A protein surface built mostly from β-strands sets a binder an awkward chemical problem. At this site on the delta subunit of Deinococcus DNA polymerase III, nonpolar side chains lie among acidic and basic ones. A binder has to cover the greasy parts while leaving each nearby charge either a partner or access to water.

The target sequence is: MLPLMLSGLLLAAPVSVSRTPVLLEGARSAATVPAEGGGVIVPIDSELDVLLSGDRGQVTRVVLAFDTQSPSYPYALPDLGSRLGRLARKYATRCFGLPAGDRKVLGERIWQALRNPDTDFPEFWSYGPLTVEVAAMVEGGYSRTLGDSGVVDVPPEVSVRVILERPAAPGWVPGCRWP

The starting design is a helical minibinder of 63 residues: MSSYEDASRIFAILYQRLREARKRGDREAQRRLTRELFRAIKRMPKEERRFRFRQLFDFIESR

A model of the two together, with the target as the first chain:
């Protein structure tokens, strides 16, 4: 019989992803948070998380999740696109085996989609068995009247999702793992 | 009725179809319906779009 009693302080221990350094690149800390559905969240900064999911520690899905209410957006969308493009190339290459010929194209497509105000989101792309979805919304950042008594500023809200997914298959396994 | 009420009704129909497509694993339908939902939200009044986009983004993130 193996009865285990753990104090609440042990529940705060970070989940290690040290076996796959690409998963921590750019993160604020090595700490991860369990995600609904059995994956993990890697907090990069106050506005950007990386959500990892898969099967038995093999990463088959990566979500780059950016959310901000900063009034500097949408003016910063090209810089965001460049940043997300670089991260997507890295994960696509290191975890999903994106061929060298497609690496630059993926990053450039993300950047172009986010800088173009007319992009009809979501965008869907395929690189063999790797699928990529890009979804974005830019709302708010305007004023409205409330009758004759005043004006209410609606703050900007920017949300972007870049989703990389490649299910494991015979003859291929993901290149990234978490514990 | 107004185009506003039509857009909200269209969203509700499309969102239910999207949920059903996920249950049956139909990835092509999910892609098509997600695109249609983005377009439907864009036709809504600005005050409603934030709520509907958040709802759709939660779905996309969890898919």
């Amino acid at each position: 019989m193996l009865p285990l009693m753990l104090s609440g302080l042990l529940l705060a221990a970070p989940v290690s992803v040290s076996r796959t350094p690409v998963l921590l690149e750019g993160a604020r800390s090595a700490a991860t948070v369990p995600a609904e559905g059995g994956g993990v969240i890697v907090p990069i900064d106050s506005e950007l998380d990386v959500l990892l999911s898969g099967d038995r520690g093999q990463v088959t899905r990566v979500v780059l999740a950016f959310d901000t209410q900063s009034p500097s957006y949408p003016y910063a969308l090209p810089d965001l696109g460049s940043r997300l493009g670089r991260l997507a190339r890295k994960y696509a290459t290191r975890c999903f085996g994106l061929p060298a010929g497609d690496r630059k194209v993926l990053g450039e497509r993300i950047w172009q989609a986010l800088r173009n105000p007319d992009t009809d989101f979501p965008e869907f792309w395929s690189y063999g068995p790797l699928t990529v979805e890009v979804a974005a919304m830019v709302e708010g950042g305007y004023s409205r009247t409330l009758g004759d008594s005043g004006v209410v500023d609606v703050p900007p809200e920017v949300s972007v999702r870049v989703i990389l997914e490649r299910p494991a298959a015979p003859g291929w396994v993901p290149g990234c793992r978490w514990p | 009725m107004s185009s506003y009420e039509d857009a909200s009704r269209i969203f509700a129909i499309l969102y239910q179809r999207l949920r059903e497509a996920r249950k049956r694993g139909d990835r092509e339908a999910q892609r098509r319906l997600t695109r249609e939902l983005f377009r439907a939200i864009k036709r809504m009044p600005k005050e409603e779009r934030r709520f509907r986009f958040r709802q759709l983004f939660d779905f996309i993130e969890s898919r």

Each variant is made from the current lead, the best design up to that point, and compared with it. All structures and effects here are computed predictions rather than measurements, so real binding may differ.

## Variant 1: Phe57 to Leu

Phe57, in the binder's third helix, rests against the target's Ala135, Ala136, Met137, Ser159, Val160 and Arg161. With the edit Phe57 to Leu, predicted affinity is lower, and the starting design remains the current lead. Leucine only grazes Ala135, Ser159 and Arg161, which suggests that it cannot cover this patch as the broad ring does.

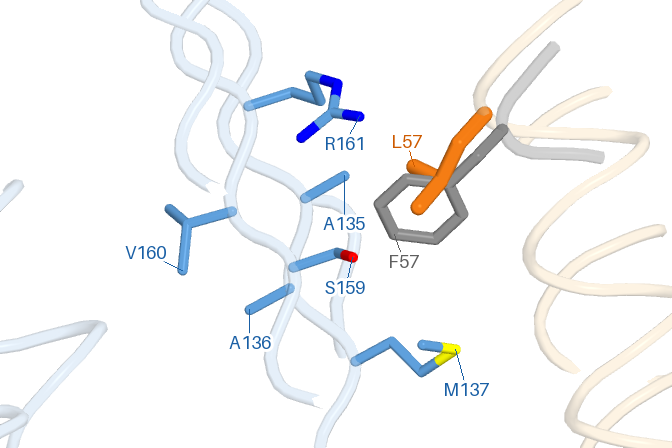
Phe57 to Leu, with the old side chain in gray, the new one in orange, and target residues including Ala135, Met137 and Arg161 in blue. Here and below, any dashes link polar atoms that lie close in one sampled model; the text counts only contacts that most of the models share.

## Variant 2: Arg50 to Ser

The edit Arg50 to Ser shortens a third-helix residue that forms a salt bridge with the target's Glu157. The predicted effect is positive, and this becomes the current lead. Serine hydrogen-bonds to the same glutamate, while the binder's Arg63 loses a backbone hydrogen bond to the target's Arg61. A small polar partner seems sufficient for Glu157, though the contacts do not explain the gain.

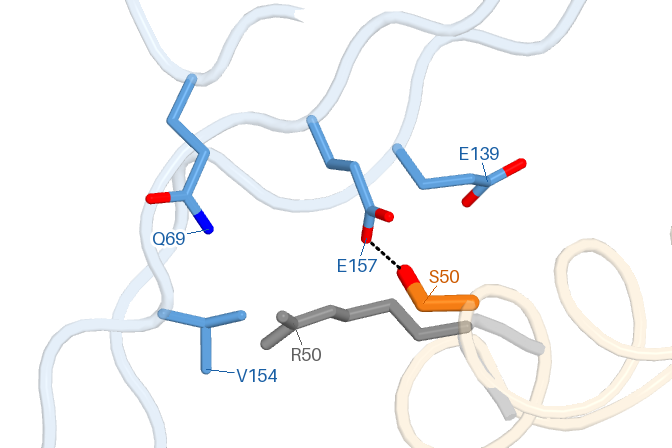
Arg50 to Ser beside the target's Gln69, Glu139, Val154 and Glu157.

## Variant 3: Positions 31, 49 and 53

Here Arg31 to Lys, in the second helix, joins Arg49 to Gln and Phe53 to Asn in the third. Arg31 touches the target's Phe124, Arg49 its Glu139, and Phe53 its Met137 and Glu139. Predicted affinity is far lower, and the edits are dropped. The binder can no longer be placed reliably on the target. Losing the ring over Met137 is a plausible cause, but the edits cannot be separated.

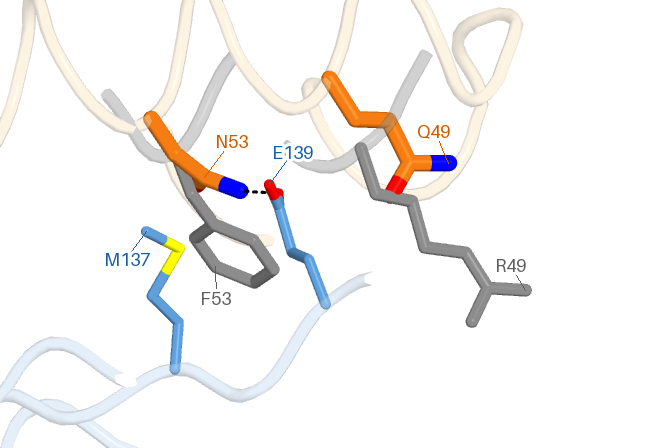
Phe53 to Asn and Arg49 to Gln, with the target's Met137 and Glu139.

## Variant 4: Phe53 to His

Phe53 to His changes only the ring lying against the target's Met137 and Glu139. The predicted effect is strongly negative, so phenylalanine stays. Histidine keeps those contacts and even hydrogen-bonds to Glu139, and the binder's Lys42 gains a salt bridge to the target's Asp120. These additions do not account for the loss. Perhaps a polar ring costs more to strip of water and makes a poorer cover for methionine.

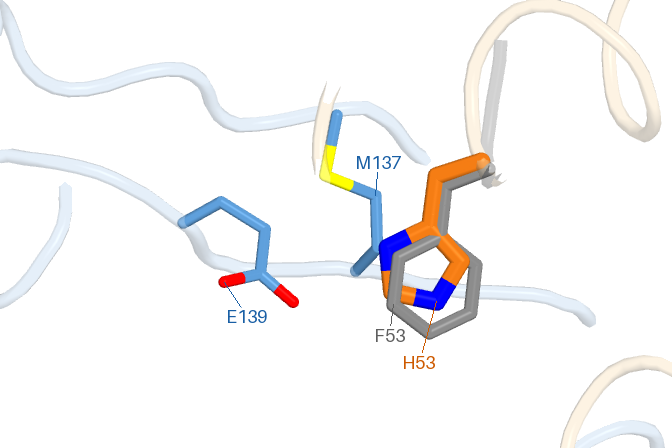
Phe53 to His next to the target's Met137 and Glu139.

## Variant 5: Positions 35, 53 and 60

This variant combines Arg35 to Gln, Phe53 to Met and Ile60 to Leu. Arg35, in the second helix, touches the target's Pro122 and Phe124 and hydrogen-bonds to the Pro122 backbone. In the third helix, Phe53 covers the target's Met137 and Glu139, and Ile60 makes a backbone hydrogen bond to its Arg61.

Predicted affinity comes out much lower, and nothing is kept. Gln35 loses the hydrogen bond, Met53 touches only Met137, and Leu60 retains its backbone bond. The binder's Phe57 also parts from Met137, and its Glu61 loses a backbone bond to the target's Arg61. Several small losses may be adding up.

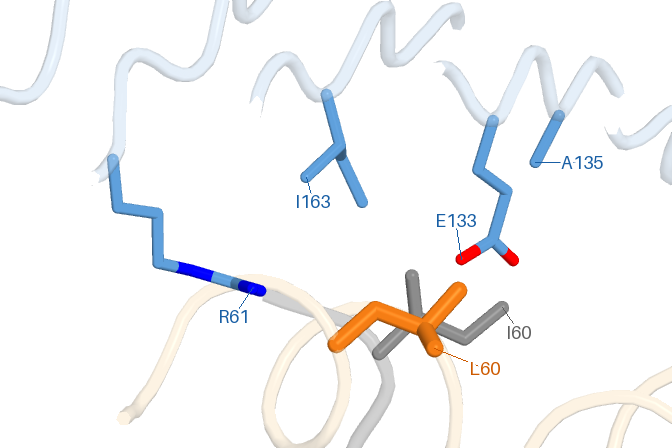
Ile60 to Leu among the target's Arg61, Glu133, Ala135 and Ile163.

## Variant 6: Glu47 to Leu

Early in the third helix, Glu47 lies against the target's Arg144. Glu47 to Leu has a negative predicted effect and is set aside. Leucine merely brushes the target's Tyr142 and Arg144, so it probably gives up a favorable charge without burying much surface in return.

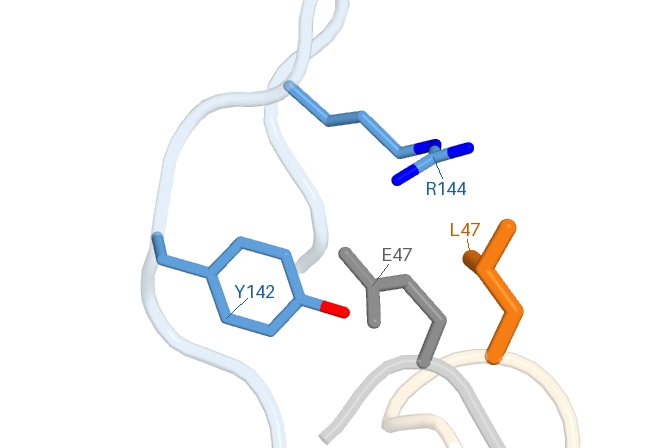
Glu47 to Leu near the target's Tyr142 and Arg144.

## Variant 7: Phe57 to Ala

Phe57 to Ala leaves a methyl group where the ring meets the target's Ala135, Ala136, Met137, Ser159 and Arg161. Predicted affinity is far lower, and the current lead stands. No dependable arrangement of the complex emerges, possibly because alanine leaves the patch largely uncovered.

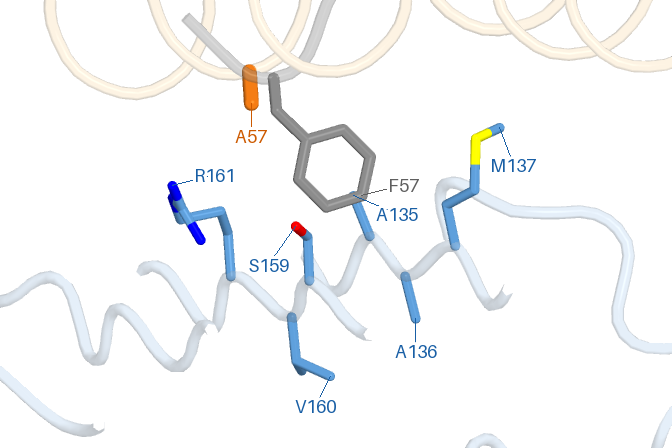
Phe57 to Ala, with target residues including Ala135, Met137 and Ser159.

## Variant 8: Phe57 to His

Phe57 to His puts a smaller, polar ring at the position facing that same patch around the target's Ala135 and Met137. The predicted effect is large and negative, so Phe57 is retained. The binder's placement is again uncertain. A flat ring alone appears insufficient, and nonpolar character probably matters too.

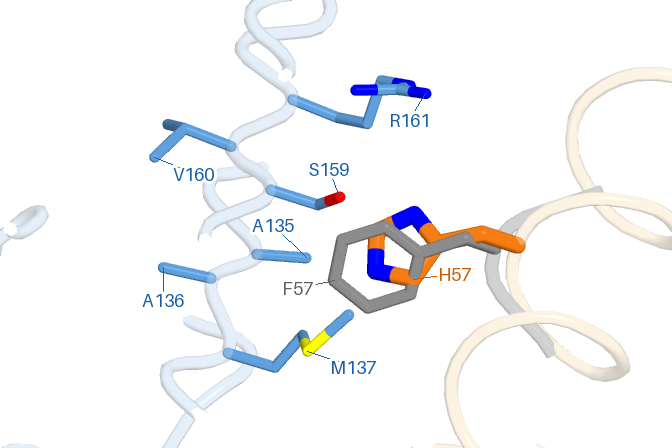
Phe57 to His, overlaid on the current lead's pose, with target residues including Ala135, Met137 and Arg161.

## Variant 9: Arg35 to Lys

Arg35 contacts the target's Pro122 and Phe124 and hydrogen-bonds to the Pro122 backbone. With Arg35 to Lys, predicted affinity is higher, and the edit joins Ser50 in the current lead. Lysine gives up Phe124 but keeps the Pro122 interactions, adding a salt bridge to the target's Asp120 and a hydrogen bond to that residue's backbone. Its compact charged tip likely fits better among the oxygens of this loop.

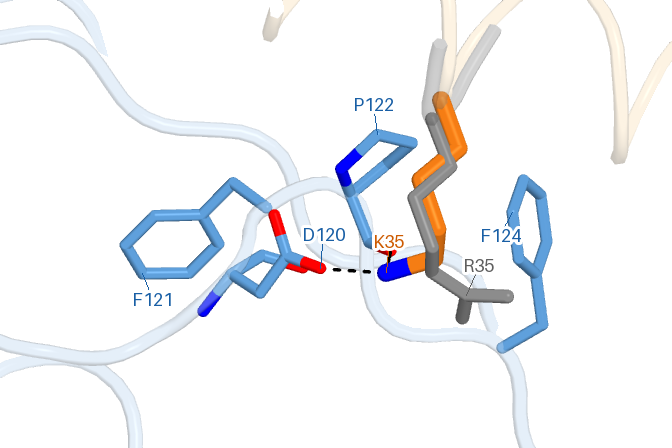
Arg35 to Lys beside the target's Asp120, Phe121, Pro122 and Phe124.

## Variant 10: Arg31 to Gln

Arg31 to Gln removes the charge from a residue leaning on the target's Phe124. Predicted affinity is essentially unchanged, and the current lead stays. Glutamine touches Phe124 too, suggesting that this contact does not need a positive charge.

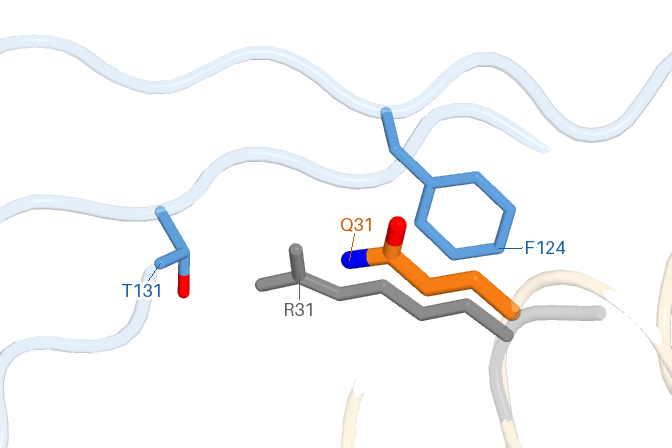
Arg31 to Gln with the target's Phe124 and Thr131.

## Variant 11: Lys42 to Val

Lys42, in the second helix, makes only glancing contact with the target's Thr119. The predicted effect of Lys42 to Val is strongly negative, and lysine stays. Valine finds no consistent partner on the target, but so small a contact change hardly explains the result. Its β-branched side chain may suit the helix poorly, or the lost charge may matter near the target's Asp120.

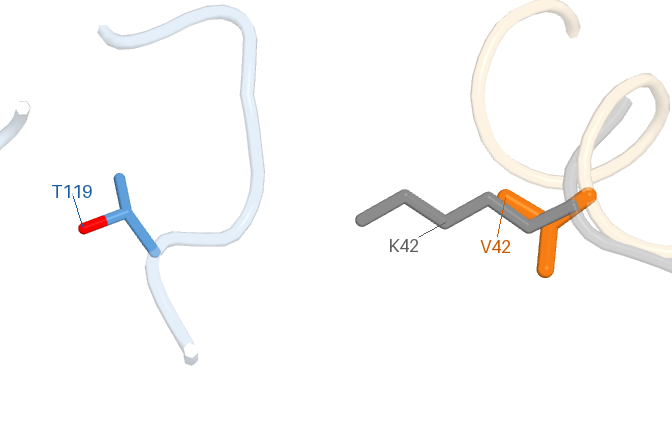
Lys42 to Val near the target's Thr119.

## Variant 12: Positions 49, 57 and 60

The edits are Arg49 to Asn, Phe57 to Glu and Ile60 to Asn. Arg49 forms a salt bridge with the target's Glu139, Phe57 covers the patch around its Ala135, and Ile60 touches its Ile163 while bonding through the backbone to Arg61. Much lower predicted affinity rules the set out. The modelled complex is too uncertain to read contacts from. A charge at the nonpolar patch is probably costly, though any of the edits could contribute.

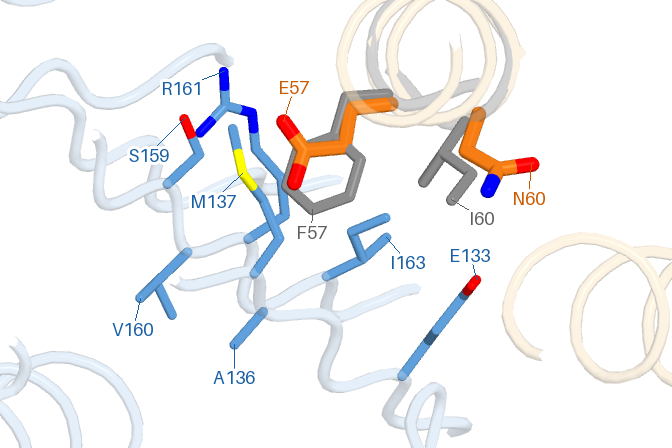
Phe57 to Glu and Ile60 to Asn, overlaid on the current lead's pose, with target residues including Glu133, Met137 and Ile163.

## Variant 13: Positions 39, 49 and 63

Arg39 to Asn, Arg49 to Gln and Arg63 to Lys alter residues in the second helix, third helix and tail. They form salt bridges with the target's Asp120, Glu139 and Glu133, respectively. Predicted affinity is far lower, and the edits are discarded.

Asn39 and Gln49 scarcely reach their former partners, Lys63 lies against the target's Arg61, and the binder's Phe53 loses contact with Glu139. Breaking the salt bridges together is the likely cause, with each edit's share unknown.

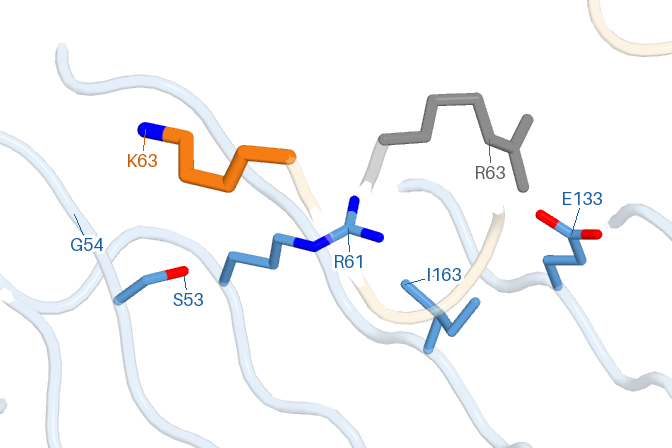
Arg63 to Lys, with target residues including Arg61, Glu133 and Ile163.

## Variant 14: Positions 31, 61 and 63

Arg31 to Gln returns alongside Glu61 to Asp and Arg63 to Asn. Arg31 touches the target's Phe124, and Glu61, late in the third helix, pairs with its Arg161. Arg63 pairs with the target's Glu133 but also sits near its positively charged Arg61. The predicted effect is positive, and all three edits enter the current lead.

Gln31 still touches Phe124, and Asp61 keeps the salt bridge while adding contact with the target's Leu51. Asn63 gives up Glu133 and rests against Arg61, although the binder's Arg22 now approaches that like charge. Since Gln31 alone made little difference, the gain probably comes from a closer fit at 61, less repulsion at 63, or both.

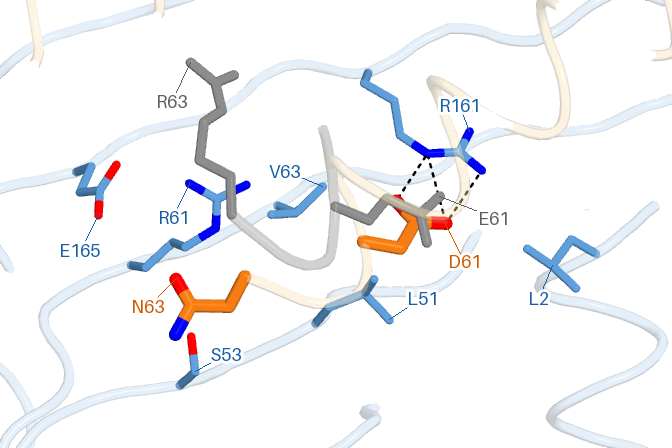
Glu61 to Asp and Arg63 to Asn, with target residues including Leu51, Arg61 and Arg161.

## Variant 15: Ser50 to Arg

Ser50 to Arg restores the original residue where serine hydrogen-bonds to the target's Glu157. Predicted affinity holds about level, so serine remains. Arginine recovers the salt bridge and touches the target's Glu139 and Val154, while the binder's Arg27 gains contact with the target's Thr131. Serine's earlier advantage seems to depend on the surrounding sequence.

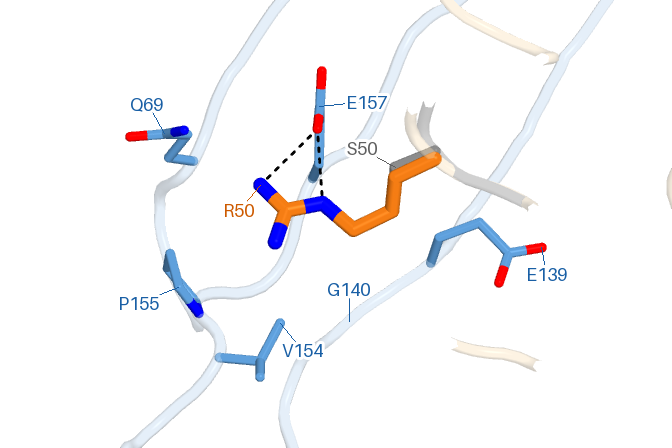
Ser50 to Arg, with target residues including Glu139, Val154 and Glu157.

## Variant 16: Positions 57, 60 and 62

Phe57 to Leu, Ile60 to Arg and Ser62 to Asn all fall in the third helix. Phe57 covers the target's Ala135 patch, Ile60 meets its Arg61, Arg161 and Ile163, and Ser62 has no regular partner. The predicted effect is roughly neutral, and the current lead is unchanged.

Leu57 touches only Arg161. Arg60 keeps the backbone bond to Arg61 and forms a salt bridge with the target's Glu133, despite the like charge on Arg61, while Asn62 makes faint contacts. Elsewhere, the binder's Thr34 reaches the target's Phe124 and Asp61 gains a backbone bond to Arg61, but the binder's Arg27 loses its bridge to the target's Glu165. Leu57 alone lowered predicted affinity in the starting design, so the new interactions may be compensating for it.

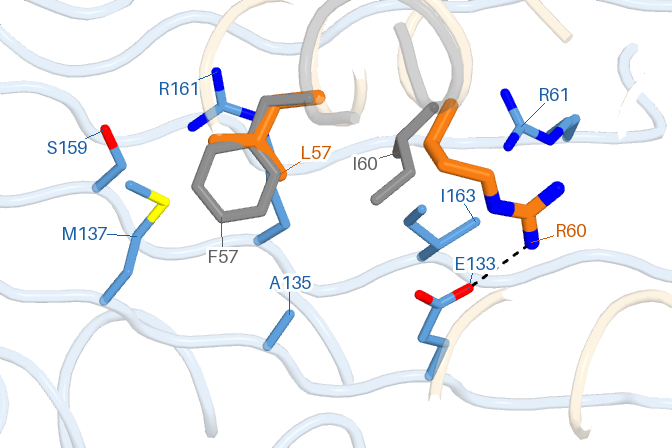
Ile60 to Arg and Phe57 to Leu, with target residues including Arg61, Glu133 and Arg161.

## Variant 17: Arg54 to Lys

Arg54, in the third helix, forms salt bridges with the target's Asp67 and Glu157, hydrogen-bonds to its Ser159 and sits close to its Arg161. Arg54 to Lys leaves predicted affinity about the same and is not adopted. Lysine makes no persistent contact, so the contacts alone do not explain the tie. Relief from repulsion by Arg161 might offset the lost bonds.

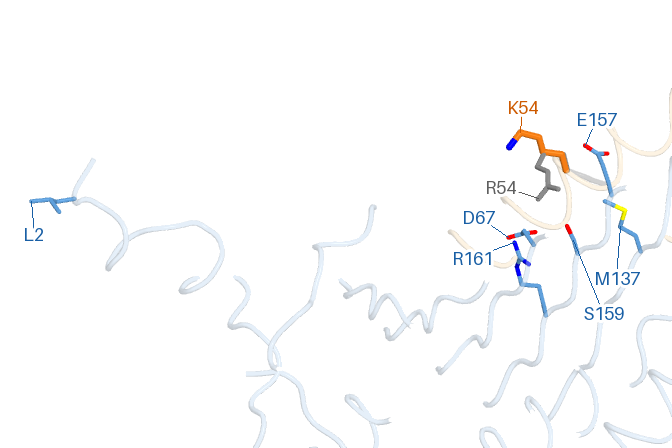
Arg54 to Lys, with target residues including Asp67, Glu157, Ser159 and Arg161.

## The resulting design

Variant 14 is the best overall, with far higher predicted affinity than the start. It carries Arg31 to Gln, Arg35 to Lys, Arg50 to Ser, Glu61 to Asp and Arg63 to Asn.

Its sequence is: MSSYEDASRIFAILYQRLREARKRGDREAQQRLTKELFRAIKRMPKEERSFRFRQLFDFIDSN

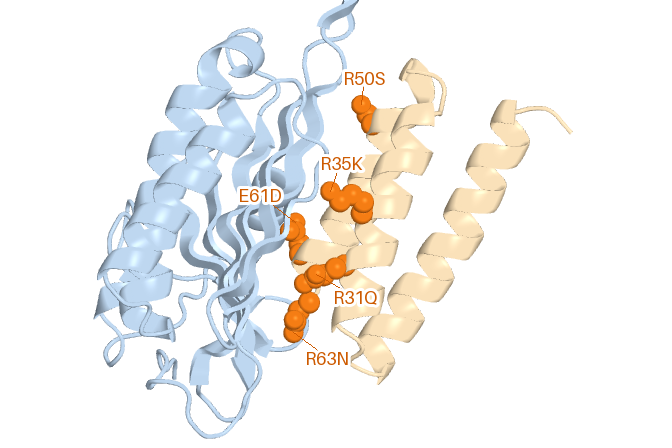
The whole final complex, with the target in pale blue, the binder in pale orange and the side chains that differ from the start as orange spheres.

## What this target wants

The predictions favor large nonpolar rings at binder positions 53 and 57, over the target's Met137 and neighboring alanines. Histidine substitutes poorly at both, and leucine at 57 breaks even only alongside other edits. The binder's Phe38 covers the target's Phe121, Pro122 and Ala135, though no edit tests it.

Around this core, the favored design meets the target's Asp120 with Lys35 and Arg39, and its Glu139 with Arg49. At the binder's end, the predictions prefer a short acid at 61 together with a neutral amide at 63, facing the target's Arg161 and Arg61. There is more freedom at 31 (arginine or glutamine), 50 (serine or, in the final setting, arginine) and 54 (arginine or lysine).

The predictions argue against small or polar residues at 53 and 57, removing several salt bridges at once, and trading the binder's peripheral Lys42 for valine or Glu47 for leucine, however modest their contacts look.